User: The target is a SpoIIAA-like protein from Mariprofundus: MSIELEFKSNGVIIWHSGVVTGEDLILANKDVYSYKYDEGLLFQLADLSDVEDFDVSSNDMATLAAMDKQFIKGIKQFGCTVAPTDVLFGASRQWSAQAQKDGFDSHVVRSMDEAIAWFKSKGITVTLENKLDE

The starting nanobody, numbered sequentially like the target, is: QVQLQESGGGLVQAGDSLRLSCTTSGSISSFKRVGWFRQAPGEEREFGASISDVDSARYADSVKGRFTISRDNAKNTVYLQMNSLKAEDTAVYYCAAGNRARGYITSDYDYWGQGTQVTVSS

Folding the sequences together gives this model.
């Protein structure tokens, strides 16, 4: 399994590993947007640290962008991607530029610490402890 | 069955360094993540550090900059280099292995060592 979702009351941490396919991303994105967040979906934190490769077509990218656009309702949301290597960082910024839209403040960093600090600067606390073990 | 064995613990002075080793009975590359947890008396087991099968390392804030995790696939061993040790680093250190990308809580790990004591005196 290349994608694992860790839901919070106000957002989601998305753990990626191995070879990530477009279908993996699309299926995960459906779960992200169908989950009932007690405080609303305010943040999405994508960790790419364990990714070996991406197998994602342009059609998959377009589908993902359309899904994001459909489910973002003008509520301020913050997205951050952890991409430690130059290859992952560059790919993440290219994807972000294609998917950028109003109401979704997006950022790419190289470490989880940087991601947590960035969310904190936006008034969002992201914890790595699992307090709601389901 | 997979077995993990920690070594390298002991009694040291504050400011000293120690290197812990965790050796597996099987191939270490068969796990997505290997990590170190620690438990002080009367406390819950807490995350220290982990390293993935692509050498991506993560650290708890309390050890960041002082501890370094590394692995050697040929020796089926993961190392924890602990520098600038403090009294609050005193704990039993447990090696753990699992197949979760998350890898920062105990339920992410399926296999555990018996632990090695690290005691830091001032």
């Amino acid at each position: 399994m290349s994608i694992e979702l860790e839901f919070k009351s106000n957002g989601v941490i998305i753990w990626h590993s191995g070879v990530v396919t477009g279908e993996d991303l699309i299926l995960a994105n459906k779960d992200v947007y169908s989950y009932k967040y007690d405080e609303g979906l305010l943040f999405q934190l994508a960790d790419l640290s364990d990714v070996e490769d991406f197998d994602v077509s342009s059609n998959d990218m377009a589908t993902l962008a359309a899904m994001d656009k459909q489910f973002i309702k003008g509520i301020k949301q913050f997205g951050c991607t952890v991409a430690p290597t130059d290859v992952l960082f560059g790919a993440s910024r290219q994807w972000s530029a294609q998917a950028q839209k109003d109401g979704f403040d997006s950022h790419v960093v190289r470490s989880m610490d940087e991601a947590i600090a960035w969310f904190k600067s936006k008034g969002i606390t992201v914890t790595l402890e699992n307090k709601l073990d389901e | 069955q997979v077995q993990l064995q920690e070594s390298g613990g002991g009694l040291v002075q504050a400011g000293d360094s120690l290197r812990l080793s965790c050796t597996t009975s099987g191939s270490i590359s068969s796990f997505k993540r290997v990590g170190w947890f620690r438990q002080a008396p009367g406390e819950e087991r807490e995350f220290g550090a982990s390293i993935s099968d692509v050498d991506s390392a993560r650290y708890a804030d309390s050890v960041k900059g002082r501890f370094t995790i590394s692995r050697d696939n040929a020796k089926n061993t993961v190392y924890l280099q602990m520098n600038s040790l403090k009294a609050e680093d005193t704990a039993v250190y447990y090696c753990a292995a699992g197949n979760r990308a998350r890898g920062y809580i105990t339920s992410d790990y399926d296999y555990w060592g018996q632990g090695t004591q690290v005691t830091v005196s001032s």

Model: All structures, and all verdicts on whether a swap helps or harms binding, are computed rather than measured.

User: What does Ala101→Pro in the nanobody's CDR3 do?

Model: It is expected to enhance affinity. Alanine offers a backbone hydrogen bond to target Glu4, whereas proline nestles against Met1, Ile3, Glu4, Trp15, His16 and Ser17. Its compact ring probably fills this site while stiffening the loop. Binder Arg102 also gains a salt bridge to Glu4, although binder Asp108 now sits near that like charge. This mutant becomes the parent sequence.

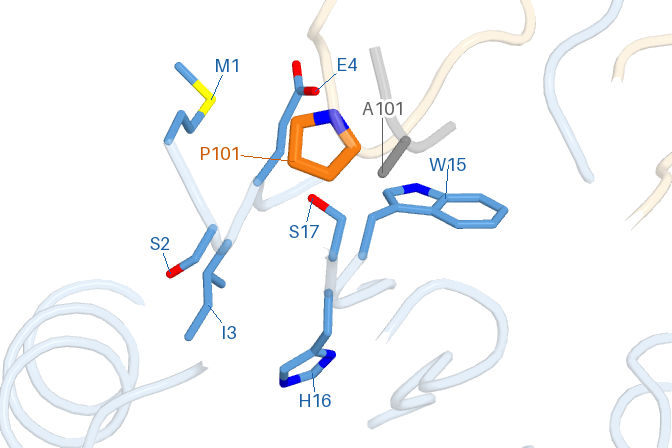
Ala101→Pro, with the old side chain gray, the new one orange, and target residues including Glu4 and Trp15 blue. The close-ups each come from a single predicted structure, whose polar contacts are dashed; only those that persist from model to model count as bonds in the text.

User: What about Val54→Ser in CDR2 with Pro101→Arg?

Model: This mutant is far inferior by the score. It gives up valine's contacts with target Asp50 and Glu52 along with the proline's packing. No reliable bound structure emerges, and the two effects cannot be separated here.

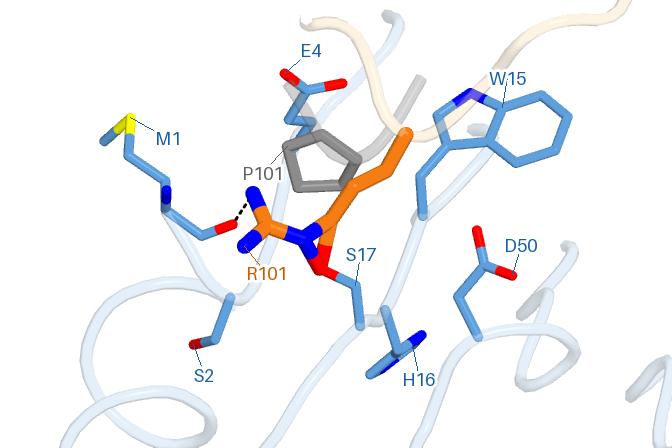
Pro101→Arg amid target Met1, Glu4, Trp15 and His16.

User: And Pro101→Arg with Arg102→Ser?

Model: Affinity is expected to fall sharply. Besides losing proline, the binder loses the arginine that pairs with target Glu4 and lies against Trp15. An arginine one position earlier apparently cannot compensate, though its contacts are uncertain.

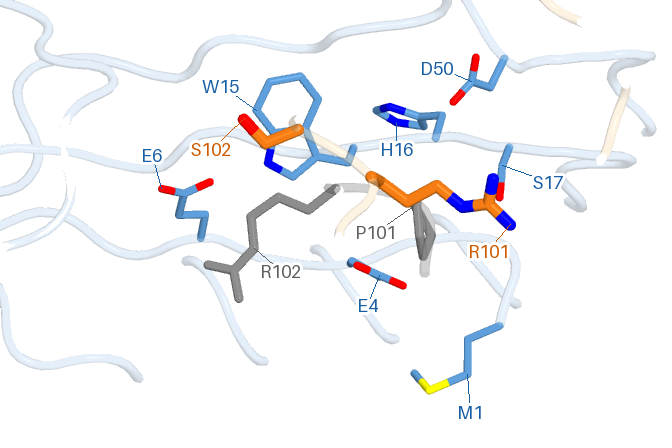
Pro101→Arg and Arg102→Ser near target Glu4, Glu6 and Trp15.

User: How does Arg33→Tyr in CDR1 fare alongside Tyr104→Val in CDR3?

Model: The score places it far below the parent sequence. There, Arg33 forms a salt bridge with target Asp50, and Tyr104 rests on target Trp15 and Leu128. Losing either the charge or the broad ring could matter, but the mutant cannot be placed reliably.

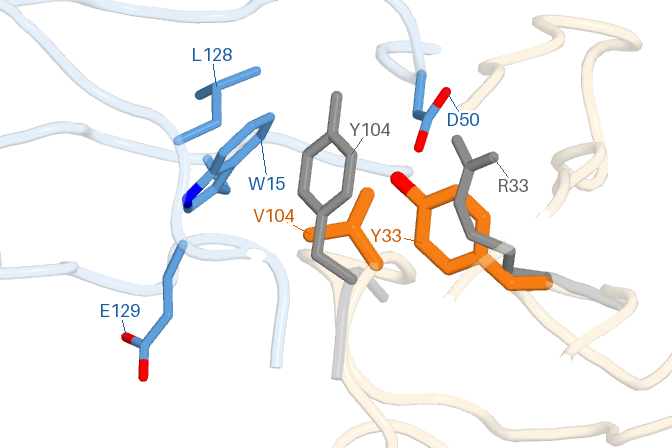
Arg33→Tyr and Tyr104→Val overlaid on the parent's pose, with target Asp50, Trp15 and Leu128.

User: Suppose Arg33→Tyr comes with Asp53→Asn in CDR2 instead.

Model: That is also expected to reduce affinity greatly. Asparagine removes a negative charge beside target Glu52, which should ease repulsion, but tyrosine cannot keep the salt bridge to target Asp50. Suspicion falls on the swap at 33, without a dependable structure or a single mutant to confirm it.

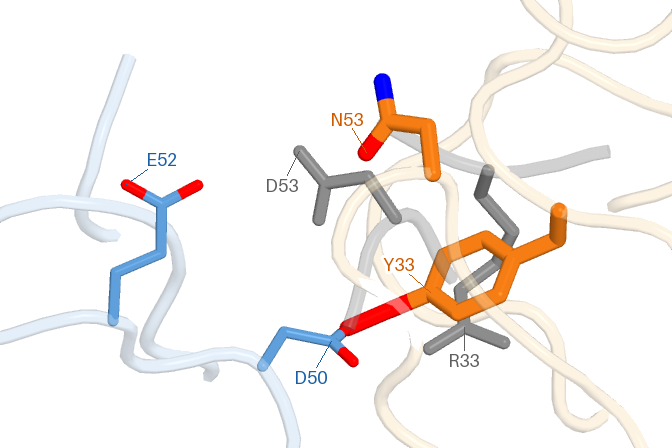
Arg33→Tyr and Asp53→Asn beside target Asp50 and Glu52.

User: What happens with Lys32→Pro in CDR1 and Pro101→Thr?

Model: The pair is much inferior by the score. Lys32 only grazes target Ser17 and Gly18, but proline could distort its loop, and threonine may not reproduce Pro101's fit. With the binding geometry unresolved, both remain possible causes.

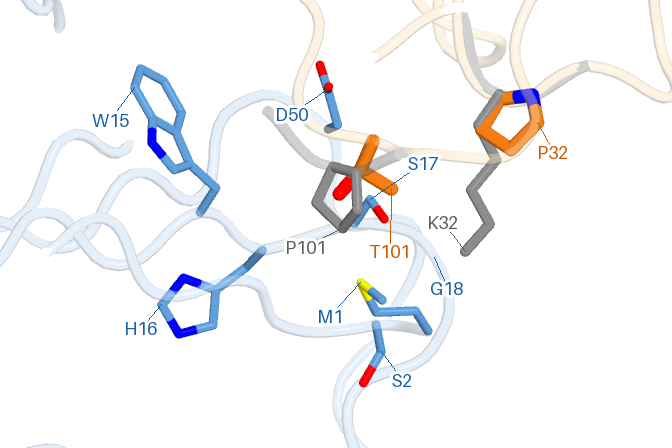
Lys32→Pro and Pro101→Thr overlaid on the parent's pose, near target Trp15, Ser17 and Gly18.

User: What does Pro101→Arg do alone?

Model: A large loss of affinity is predicted, with no credible complex. The spot that proline occupies against target Ile3, Trp15 and His16 probably cannot accommodate a long, charged side chain. This swap could by itself account for both earlier mutants containing it.

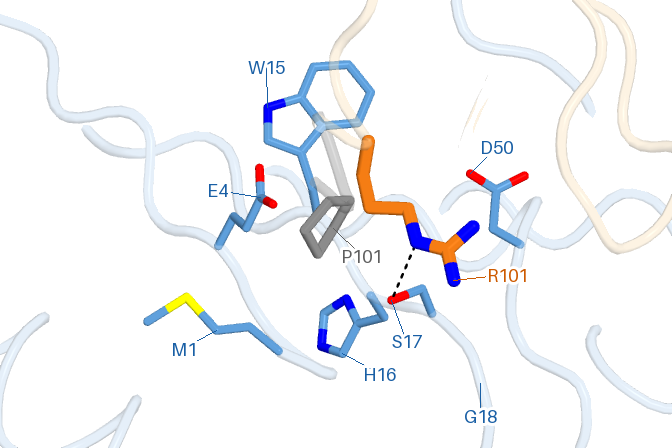
Pro101→Arg with target Glu4, Trp15, His16 and Ser17.

User: How about Ser52→Tyr and Ser56→Thr, both in CDR2?

Model: Together they are superior by the score. Ser52 touches and hydrogen-bonds to target Asp50. Tyrosine reaches further, lying against Ser17, Asp50 and Glu52 and hydrogen-bonding to Glu52 and the Gly18 backbone. Thr56 only brushes target Ser49 and Asp50, where serine sat against Ser49. Binder Val54 loses contact with Asp50, and Pro101 with Ser17. The contacts suggest tyrosine contributes more, but neither swap is isolated. Both enter the parent sequence.

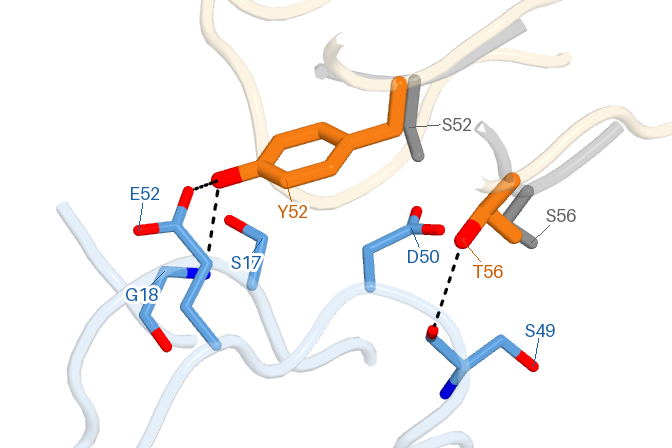
Ser52→Tyr and Ser56→Thr with target Ser17, Gly18, Ser49, Asp50 and Glu52.

User: What follows from Arg102→Val?

Model: It is expected to reduce affinity substantially. Arg102 bridges target Glu4 and Glu6 while leaning on Trp15. Valine's placement is uncertain, but it has neither the charge nor the reach that this acidic strand seems to favor.

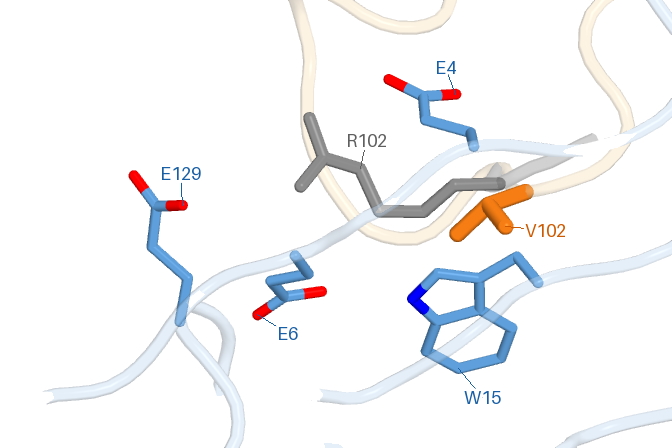
Arg102→Val overlaid on the parent's pose, facing target Glu4, Glu6 and Trp15.

User: And Lys32→Arg?

Model: By the score it is far inferior, and no trustworthy arrangement is found. In the current parent sequence, Lys32 forms a salt bridge with target Glu52. Arginine keeps the positive charge, so the contacts do not explain this result.

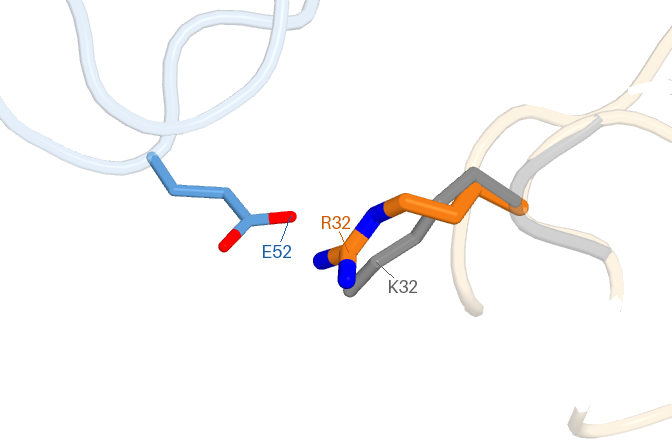
Lys32→Arg overlaid on the parent's pose, beside target Glu52.

User: What about combining Pro101→Tyr and Tyr104→Leu?

Model: Predicted affinity drops steeply. Tyrosine may crowd the proline's site, while leucine cannot make Tyr104's hydrogen bond to target Glu6 and may cover Trp15 and Leu128 less well. The complex is too uncertain to show which matters more.

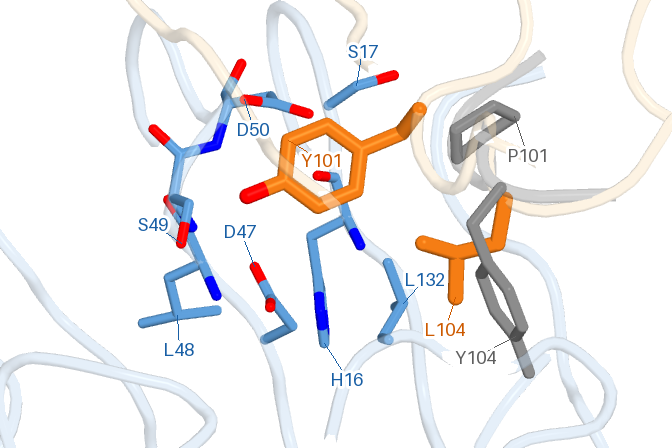
Pro101→Tyr and Tyr104→Leu overlaid on the parent's pose, with target His16, Ser17, Asp47 and Leu132.

User: How does Tyr104→Arg compare?

Model: It is greatly inferior by the score, with no settled binding mode. Arginine could in principle pair with target Glu6, but tyrosine both hydrogen-bonds to it and presses a ring against Trp15 and Leu128. Charge alone seems a poor substitute on this partly hydrophobic patch.

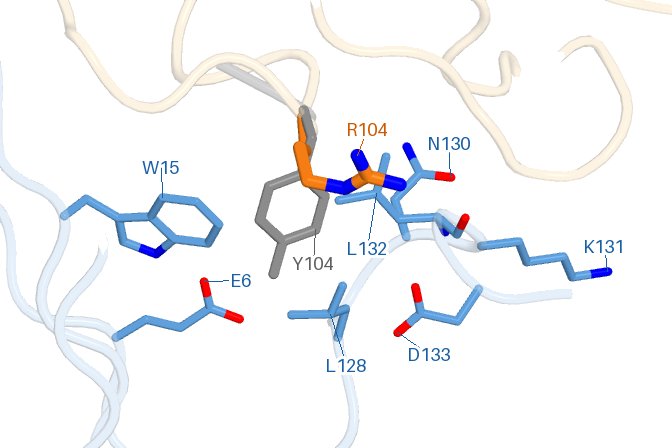
Tyr104→Arg overlaid on the parent's pose, near target Glu6, Trp15 and Leu128.

User: What is the effect of Tyr52→Gly?

Model: Much weaker binding is expected, and the docking is unreliable. Glycine removes the ring lying across target Ser17, Asp50 and Glu52, together with its hydrogen-bonding hydroxyl. It may also make CDR2 more flexible.

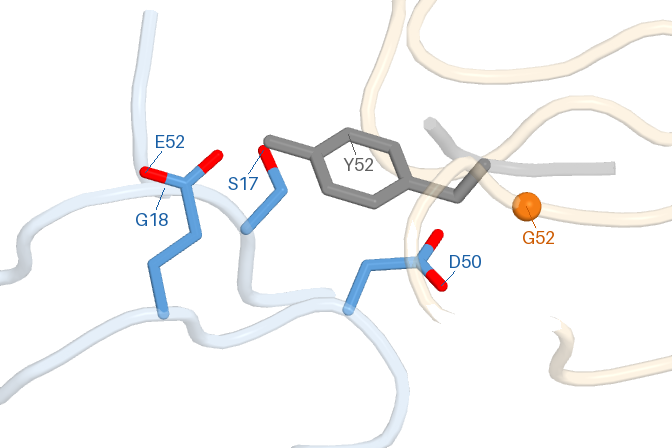
Tyr52→Gly beside target Ser17, Gly18, Asp50 and Glu52.

User: And Arg58→Asn in CDR2?

Model: The mutant scores as far inferior. Arg58 forms salt bridges with target Asp47 and Asp50. Short, neutral asparagine can make neither, a plausible explanation even though its own contacts are unresolved.

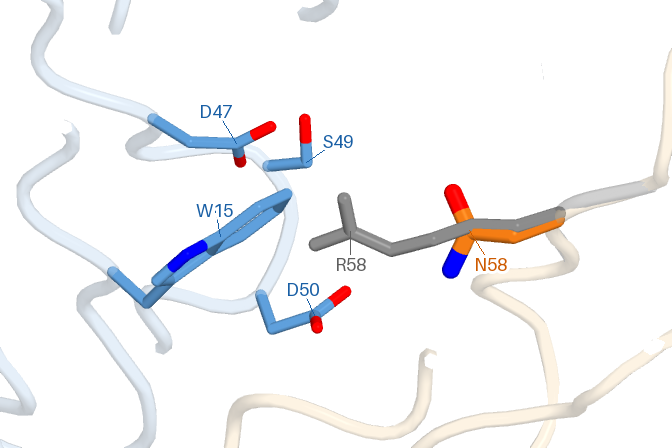
Arg58→Asn overlaid on the parent's pose, with target Trp15, Asp47 and Asp50.

User: What does Asp53→Arg do?

Model: It is expected to enhance affinity. Aspartate holds a negative charge near target Glu52, and arginine turns that likely repulsion into a salt bridge. Binder Lys32 loses its own bridge to Glu52, apparently an affordable trade. Binder Val54 gains contact with Glu52, and framework Glu44 with target Leu132. The swap joins the parent sequence.

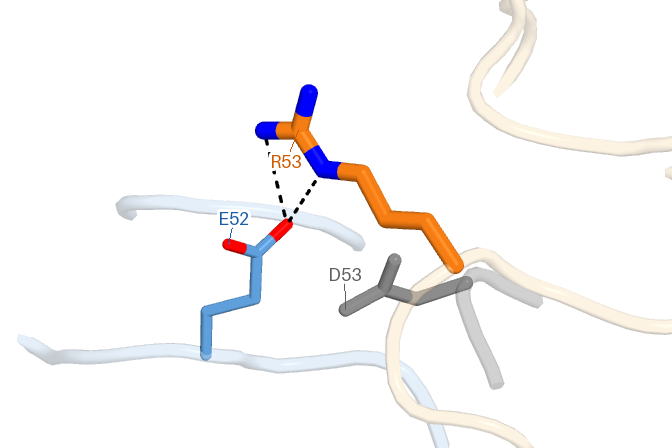
Asp53→Arg next to target Glu52.

User: How does Pro101→Tyr fare by itself?

Model: It is far inferior by the score and yields no convincing complex. Proline fits against the target's first four residues, Trp15 and His16. Tyrosine, like arginine, is probably too large for a place that accepts alanine and proline.

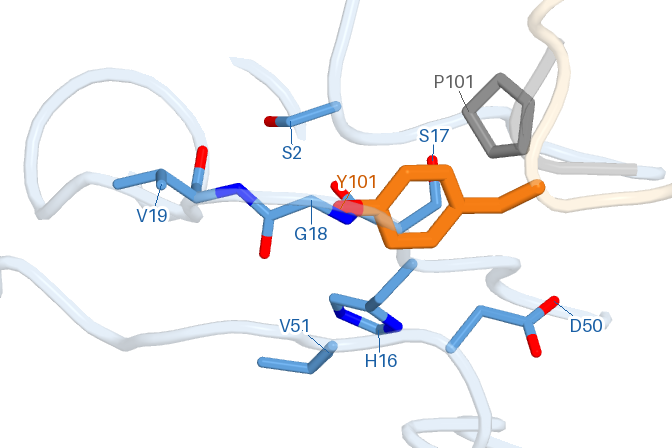
Pro101→Tyr overlaid on the parent's pose, near target Ser2, His16 and Ser17.

User: What about Tyr52→His?

Model: It is expected to reduce affinity, though less drastically than glycine. Histidine still touches target Asp50 but loses the contacts with Ser17, Gly18 and Glu52, presumably because it is shorter. Binder Lys32 gains a hydrogen bond to the backbone of target Met1, and binder Val54 regains Asp50, without making up the difference.

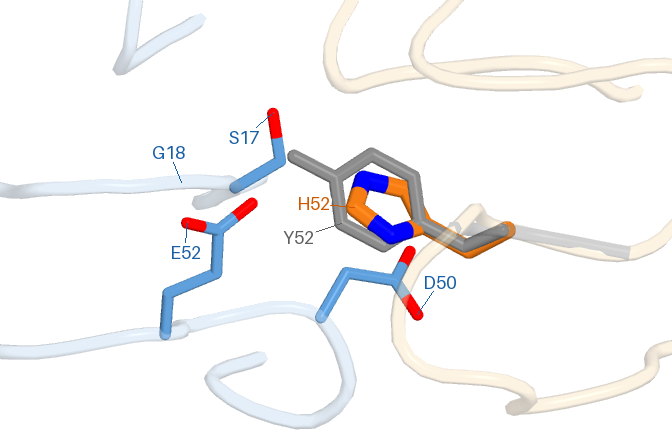
Tyr52→His with target Ser17, Gly18, Asp50 and Glu52.

User: Which design is best overall, and what does this target want from a binder?

Model: The best carries Ser52→Tyr, Asp53→Arg, Ser56→Thr and Ala101→Pro. It is far superior to the start by the score, and its interface is predicted with confidence.

Its sequence is: QVQLQESGGGLVQAGDSLRLSCTTSGSISSFKRVGWFRQAPGEEREFGASIYRVDTARYADSVKGRFTISRDNAKNTVYLQMNSLKAEDTAVYYCAAGNRPRGYITSDYDYWGQGTQVTVSS

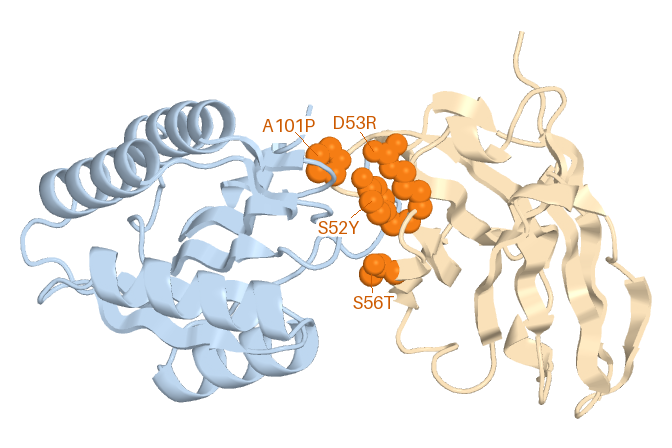
The whole final complex, with the target pale blue, the binder pale orange and the changed side chains as orange spheres.

The predictions favor positive charge against two acidic patches. Binder Arg100 and Arg102 meet the strand bearing target Glu4 and Glu6, while binder Arg33, Arg53 and Arg58 meet the cluster of Asp47, Asp50 and Glu52. They also favor three well-fitted rings on the binder: compact proline at 101 against the target's N-terminus and Trp15, tyrosine at 52 reaching target Gly18 and Glu52, and tyrosine at 104 spanning target Glu6, Trp15 and Leu128.

They disfavor bulky residues at binder position 101, glycine or histidine at 52, an acid at 53, and short, neutral replacements for Arg58 or Arg102. The case for keeping Arg33 or choosing Thr56 rests only on paired swaps. Arginine also needs the right setting: despite the acidic surface, it is predicted to weaken binding greatly at 32, 101 and 104.